Designing a minibinder against 2,3-bisphosphoglycerate-dependent phosphoglycerate mutase

The starting design is a 70-residue minibinder that meets this enzyme with one strand and one helix. Its second strand pairs with the target's edge strand, while its first helix lies against a neighbouring target helix. All structures and binding outcomes here are computer predictions, not measurements.

Target sequence: MLRLMLLRHAKSDWNDEGVHDHDRSLNSSGWKAAARVGAHIHQHKLHPKLILCSTALRTRQTLMEIMPYLRCDTRIQLLRDLYNSSDADYIDTIRAFGGGYDTALVIGHNTAIQDTALELTGKGNPEYMQQMQSKFPTSALAMIDFEEHRWSEIERRKGRIVSFFQPRHLQAVSGS

Starting design: MKLILRIKAEVEQEGDEPESFNFEIIMPDDEEELEIFKDDLKDKFIRYFKRLGKDDDDVKIRFKGEITKE

Backbone model:
């Protein structure tokens, strides 16, 4: 069994003038939401052994905030192919880099993250399927299990959605 | 060419056995960015575990990172 977690980076600032898109940073609510994702991973013992992360600043910062919550040896790949890329590129990357790890976390961007999650999922709780199809907000985490034993063998619609975590209700502090 | 940041983080909370975790971070060649990431990550680890302990003596953390070229 393989476990894939797909995470859209946390909320970033829209416009620091003169800042390239690749270099946009998280805002304060984004940092808090990333910490809540980390806490969720820790609480439910979802520690990934492999992380595939886009090279964008906002995905690296999301990763950085999660890392203190991790309690396993973790290999982390920062990959340009996860920036400005399609769901097909994400799936190719997962197949190529998944290796012998049974649990992988991908930190990336919409719409590729949402499209990847929908394309790989063919079964599971219909409520999670509907939530994920409706919106994949920043800091949302989809967990998808596969019966295959090798990442190179995962196929469209063979994944089972196990959970769809959204930390936005936990950012009441930023609402003040 | 790729850069590899290898981190050993050791955490000791009062009353608990010490825990050790290894992180291996691989990125395209940009040594300055990876050094900044390493320093910022160290600060995040220290700040997180100090808050967890509520007192500097409750939690000890050692963070050691080394960057190599492959």
């Amino acid at each position: 069994m393989l476990r894939l977690m797909l995470l859209r980076h946390a909320k970033s600032d829209w416009n620091d003038e003169g800042v390239h898109d690749h270099d946009r940073s998280l805002n304060s609510s984004g940092w808090k939401a990333a910490a809540r994702v980390g806490a969720h991973i820790h609480q439910h013992k979802l520690h990934p052994k492999l992380i595939l992360c886009s090279t964008a600043l906002r995905t690296r910062q999301t990763l950085m905030e999660i890392m203190p919550y991790l309690r396993c040896d973790t290999r982390i790949q920062l990959l340009r192919d996860l920036y400005n890329s399609s769901d097909a590129d994400y799936i190719d990357t997962i197949r190529a880099f998944g290796g012998g790890y049974d649990t992988a976390l991908v930190i990336g961007h919409n719409t590729a993250i949402q499209d990847t999650a929908l394309e790989l999922t063919g079964k599971g709780n219909p409520e999670y399927m509907q939530q994920m199809q409706s919106k994949f907000p920043t800091s949302a985490l989809a967990m998808i299990d596969f019966e295959e034993h090798r990442w190179s063998e995962i196929e469209r619609r063979k994944g089972r959605i196990v959970s769809f975590f959204q930390p936005r209700h936990l950012q009441a502090v930023s609402g003040s | 060419m790729k850069l590899i940041l290898r981190i050993k983080a050791e955490v000791e909370q009062e009353g608990d056995e010490p825990e050790s975790f290894n992180f291996e971070i691989i990125m395209p060649d940009d040594e300055e960015e990876l050094e900044i990431f390493k320093d910022d990550l160290k600060d995040k680890f220290i700040r997180y575990f100090k808050r967890l302990g509520k007192d500097d003596d409750d939690v000890k953390i050692r963070f050691k990172g080394e960057i190599t070229k492959e």

Binder residues 22 to 26 form backbone hydrogen bonds along target D73 to L78. Binder F23, F37, L41 and F45 surround target M67, and salt bridges join binder E19, E24, E33 and K44 to target R71, R75, R60 and E65, respectively. Each candidate makes substitutions in the best design so far and is compared with it.

Problem: Binder I25 rests against target I76 and L78, while I26 touches target R75 and Q77 and hydrogen-bonds to the edge strand. What does I25Q/I26V do?

Solution: Predicted affinity falls sharply. The binder adopts a different pose, with neither position in steady contact. Polar glutamine probably suits the hydrophobic I76 and L78 poorly, though valine may share the blame. The starting design stays.

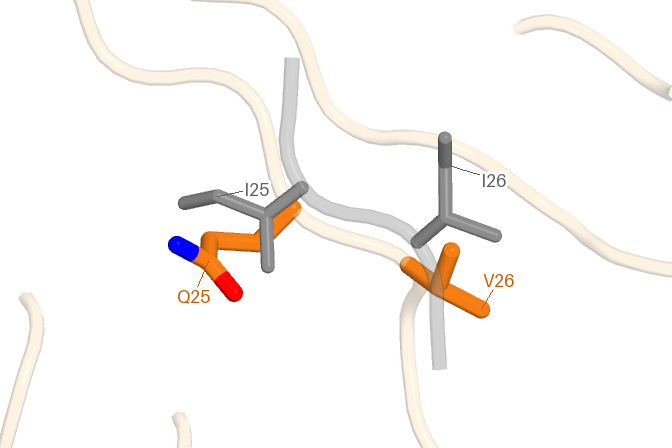
I25Q/I26V with the old binder overlaid on the new pose, old side chains gray and new ones orange; target residues, blue in these close-ups, are too distant to appear. These views use one predicted model apiece and draw its polar contacts as dashes; only those that persist from model to model count as bonds in the text.

Problem: Binder K44 touches target W31 and M64 and forms a salt bridge with E65, and F45 covers target M67 and P68. How does K44R/F45Y compare?

Solution: Predicted affinity is about the same, so neither substitution is kept. R44 preserves the salt bridge and both neighbours, while Y45 retains only P68. Conserving the charge and the ring seems to conserve most of their function.

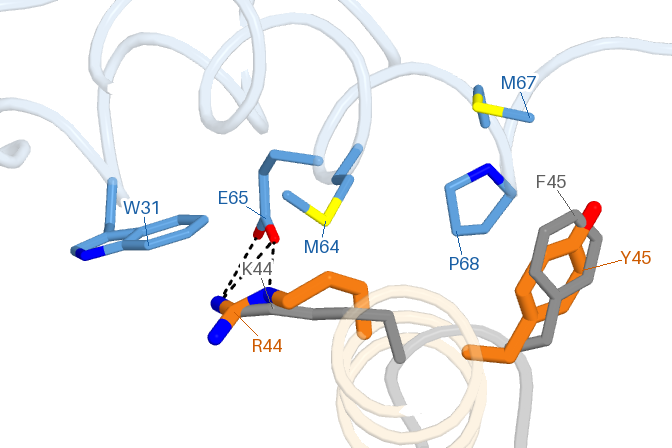
K44R/F45Y with target W31, M64, E65, M67 and P68.

Problem: Binder P28 ends the pairing strand beside target T55 and R80, and F45 lies over target M67 and P68. What follows from P28Y/F45L?

Solution: The pair is predicted to strengthen binding and is carried forward. Y28 meets target L79 instead, L45 keeps P68, and binder K44 trades target W31 for P68. The new hydrophobic contact or a better fit of leucine could be responsible; this candidate cannot separate them.

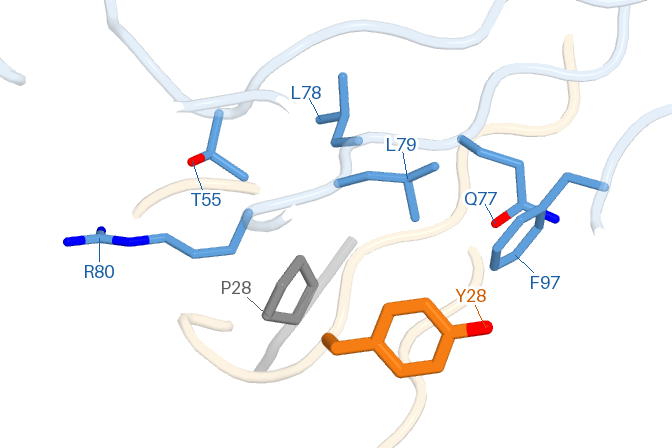
P28Y with target T55, L78, L79 and R80.

Problem: Binder F37 nestles among target L63, M64 and M67, and L45 touches target P68. How does F37W/L45E fare?

Solution: It is far inferior by the score and is dropped. W37 exchanges M67 for L78, E45 has no steady partner, and binder K44 loses its salt bridge. A bulkier ring and a charge beside a nonpolar patch are both plausible causes.

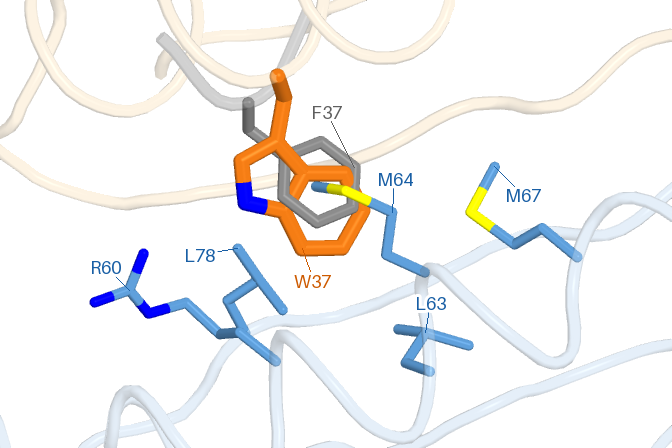
F37W with target R60, L63, M64, M67 and L78.

Problem: Binder Y28 contacts target L79, and E33 forms a salt bridge with target R60. Which way does Y28F/E33L move the prediction?

Solution: Predicted affinity is lower, and the candidate is set aside. F28 makes no lasting contact, L33 leans on R60 without pairing its charge, and binder F37 loses target M67. Any of these losses might matter.

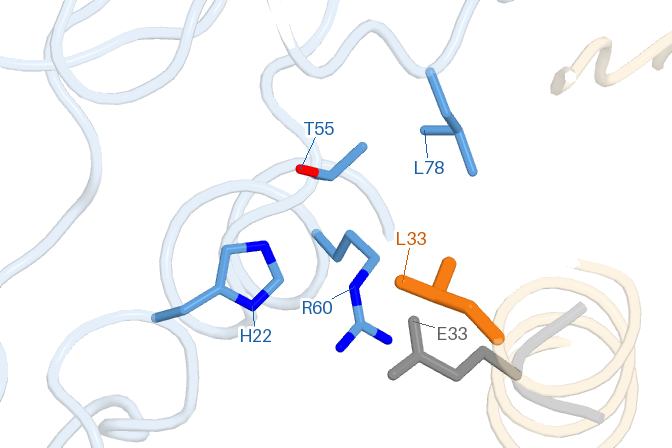
E33L with target H22, T55, R60 and L78.

Problem: Binder N22 hydrogen-bonds to target D73 and, through its backbone, to T74, while L41 sits against target M64 and M67. What about N22L/L41I?

Solution: Predicted binding is essentially unchanged, so the best design so far stands. L22 gives up the side-chain hydrogen bond but has backbone bonds to D73 and T74, and I41 touches both methionines. The asparagine side chain appears dispensable, at least in this combination.

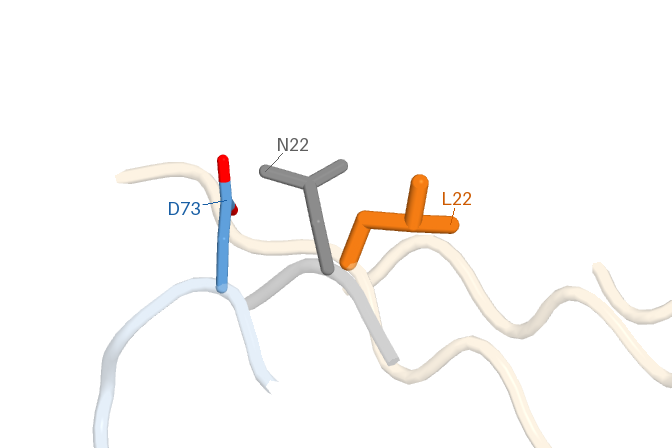
N22L beside target D73.

Problem: Binder E24 pairs its backbone with target T74 and I76 and its charge with R75, and L41 touches target M64 and M67. What happens with E24L/L41I?

Solution: Predicted affinity rises, and both substitutions join P28Y/F45L in the best design so far. L24 keeps the backbone bonds and lies against R75, while I41 keeps both methionines. Because L41I brought no gain alongside N22L, E24L is the likelier contributor. Arginine's long hydrocarbon stem may make a better partner here than its exposed charge.

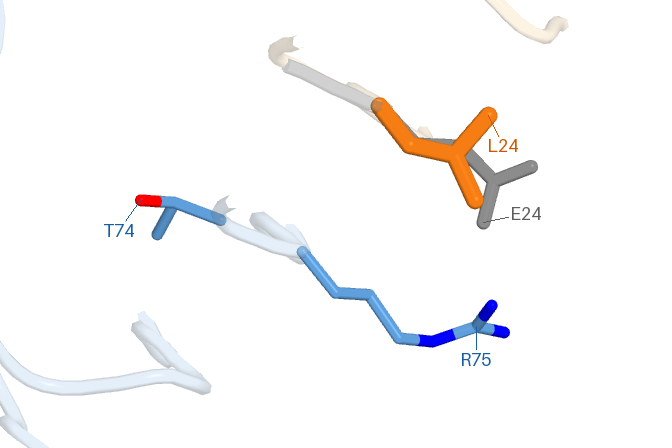
E24L with target T74 and R75.

Problem: Binder I25 touches target I76 and L78, whereas I61, on the binder's third strand, has no steady target contact. What is the effect of I25S/I61Y?

Solution: This is predicted to weaken binding greatly and is discarded. The pose shifts, S25 makes only backbone bonds with target T74 and I76, and binder E19 and F21 lose target R71. Y61 still touches nothing on the target. As with glutamine, a polar residue at 25 probably forfeits a hydrophobic anchor, although Y61 could also disturb the binder's fold.

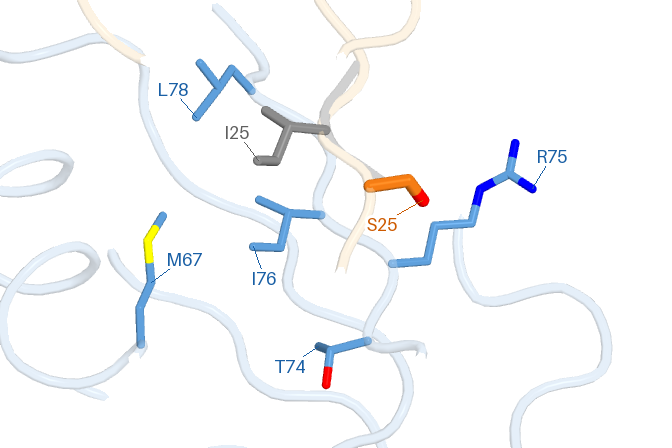
I25S with target M67, T74, I76 and L78.

Problem: Binder L24 lies along target R75, and L45 meets target P68. How does L24V/L45A turn out?

Solution: The change is expected to hurt and is not kept. V24 holds its backbone bonds but loses R75, and A45 loses P68. Both side chains are probably too short to reach their partners.

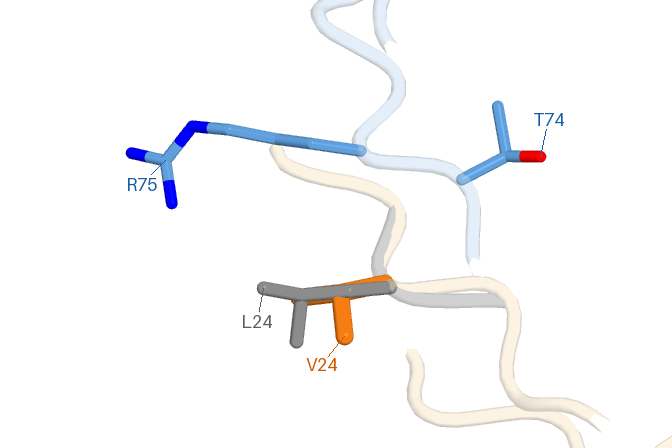
L24V with target T74 and R75.

Problem: Binder E33 pairs with target R60, and Y48 rests on target P68 and Y69. What comes of E33L/Y48H?

Solution: Predicted affinity holds roughly level, and the best design so far remains. L33 again touches R60, and the histidine ring keeps both of tyrosine's contacts. This suggests the salt bridge is optional and that Y28F may have contributed to the earlier decline with E33L.

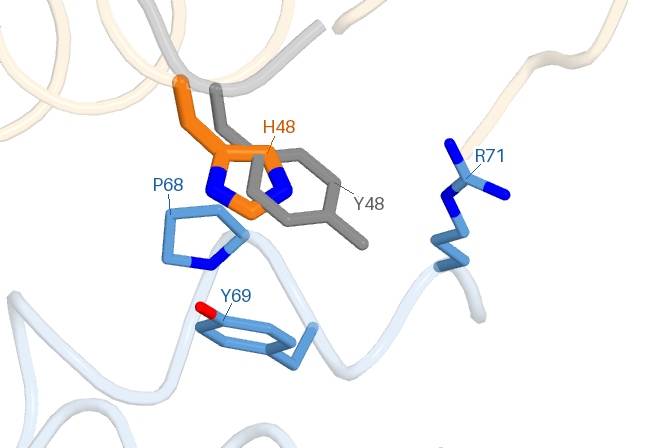
Y48H with target P68, Y69 and R71.

Problem: Binder M27 touches target L78, and K44, back in contact with target W31, also meets M64 and pairs with E65. How does M27E/K44T perform?

Solution: Predicted affinity drops steeply, so the pair is left behind. The pose shifts, E27 only grazes target L78 and L79, and T44 touches M64 and P68 while binder R47 takes over W31 and E65. Putting a charge beside leucines and removing the long, positive side chain at 44 could each unsettle the interface.

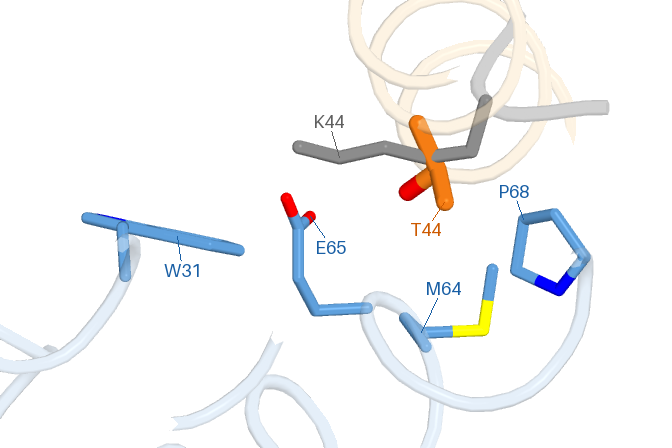
K44T with target W31, M64, E65 and P68.

Problem: Binder F21 lies against target R71 and C72, and F37 contacts target R60, L63, M64 and M67. What does F21N/F37W bring?

Solution: Predicted affinity is much lower, and neither substitution stays. N21 merely brushes target L70 and R71, while W37 gains L78 but loses both methionines. Tryptophan has now lost M67 twice, suggesting a poor fit, though each time another substitution also gave up contacts.

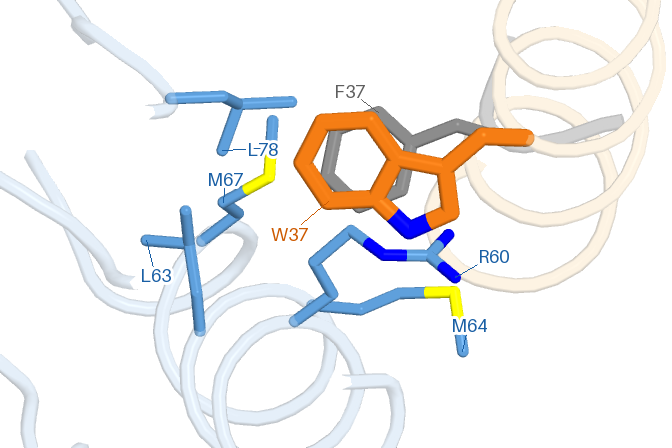
F37W with target R60, L63, M64, M67 and L78.

Problem: Binder N22 hydrogen-bonds to target D73 and T74, and F23 spans target M67, L70 and T74. Where does N22Y/F23L land?

Solution: It is inferior by the score and goes no further. Y22 keeps the backbone bonds and touches D73, but L23 reaches only M67, and binder F37 loses target L63, M64 and M67. Since 22 tolerated leucine, the missing ring at 23 is the likelier cause.

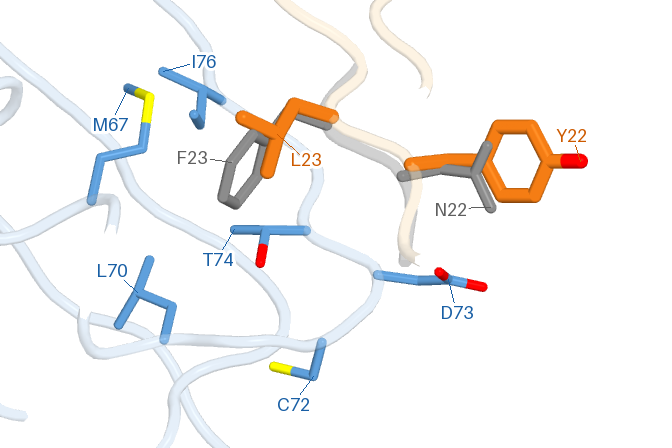
N22Y/F23L with target M67, L70, D73 and T74.

Problem: Binder F23 contacts target M67, L70 and T74, while I26 touches target Q77 and forms backbone bonds with I76 and L78. What results from F23M/I26L?

Solution: The pair is expected to hurt considerably and is dropped. M23, like leucine, retains only M67, again suggesting that the ring fills this space better. L26 keeps its contacts and adds target R75, so its share of the loss is unclear.

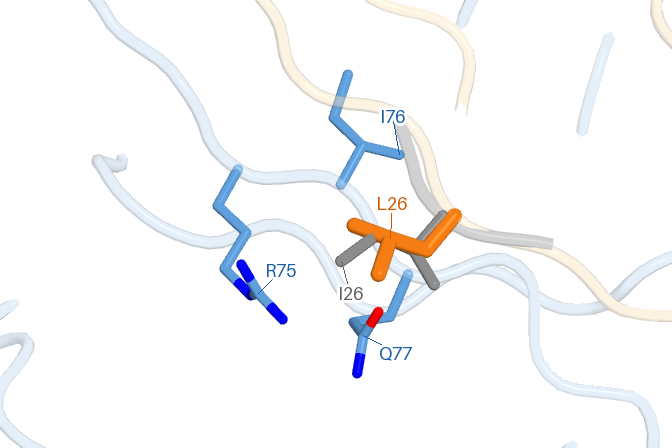
I26L with target R75, I76 and Q77.

Problem: Binder N22 bonds to target D73 and T74, and I26 pairs with the edge strand beside target Q77. How does N22Q/I26L compare?

Solution: Predicted affinity falls a long way, and the candidate is not adopted. Q22 keeps only its backbone bonds, L26 again adds target R75, and binder F37 loses target L63. These contacts do not explain so large a decline. I26L is common to two large losses, perhaps because isoleucine's branched side chain favors strand geometry, but it is never tested alone.

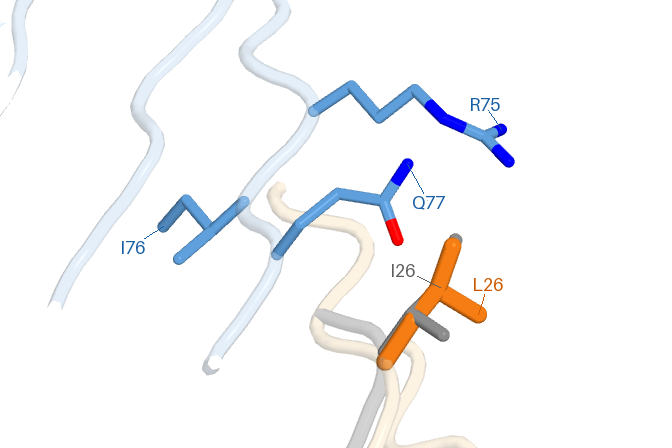
I26L with target R75, I76 and Q77.

The best design overall carries E24L/P28Y/L41I/F45L. Its modelled interface is confident and its predicted affinity is higher than the starting design's, although Y28 no longer makes a steady target contact.

Final design: MKLILRIKAEVEQEGDEPESFNFLIIMYDDEEELEIFKDDIKDKLIRYFKRLGKDDDDVKIRFKGEITKE

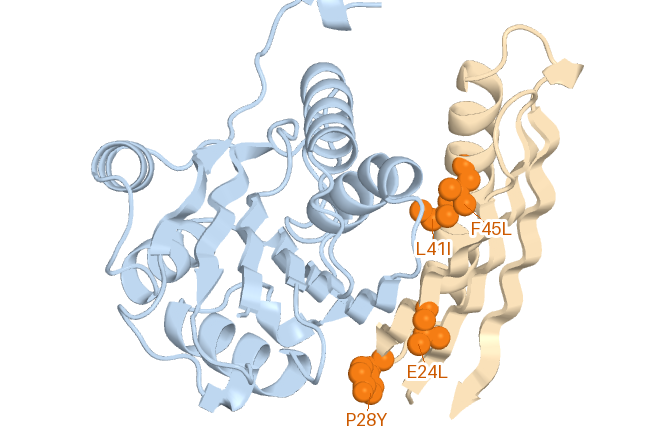
The final complex, with the target pale blue, the binder pale orange and the side chains that differ from the start as orange spheres.

The predictions favor a binder that pairs its backbone with target D73 to L78 and covers the adjoining helix with hydrophobic side chains. On the binder's strand, they favor phenylalanine at 21 and 23, leucine at 24 to reach target R75, isoleucine at 25 and 26, and methionine at 27 against target L78. On its helix, they favor phenylalanine at 37, isoleucine or leucine at 41 against the target's methionines, lysine or arginine at 44 for target E65, and leucine or a ring at 45 for target P68. Binder positions 33 and 48 appear more forgiving.

The substitutions to avoid are polar or charged residues at 21, 25, 27 and 45, tryptophan at 37, loss of the ring at 23, short side chains at 24, 44 and 45, and replacements for I26. Because all were tested in pairs, these single-position preferences remain inferences from predicted binding.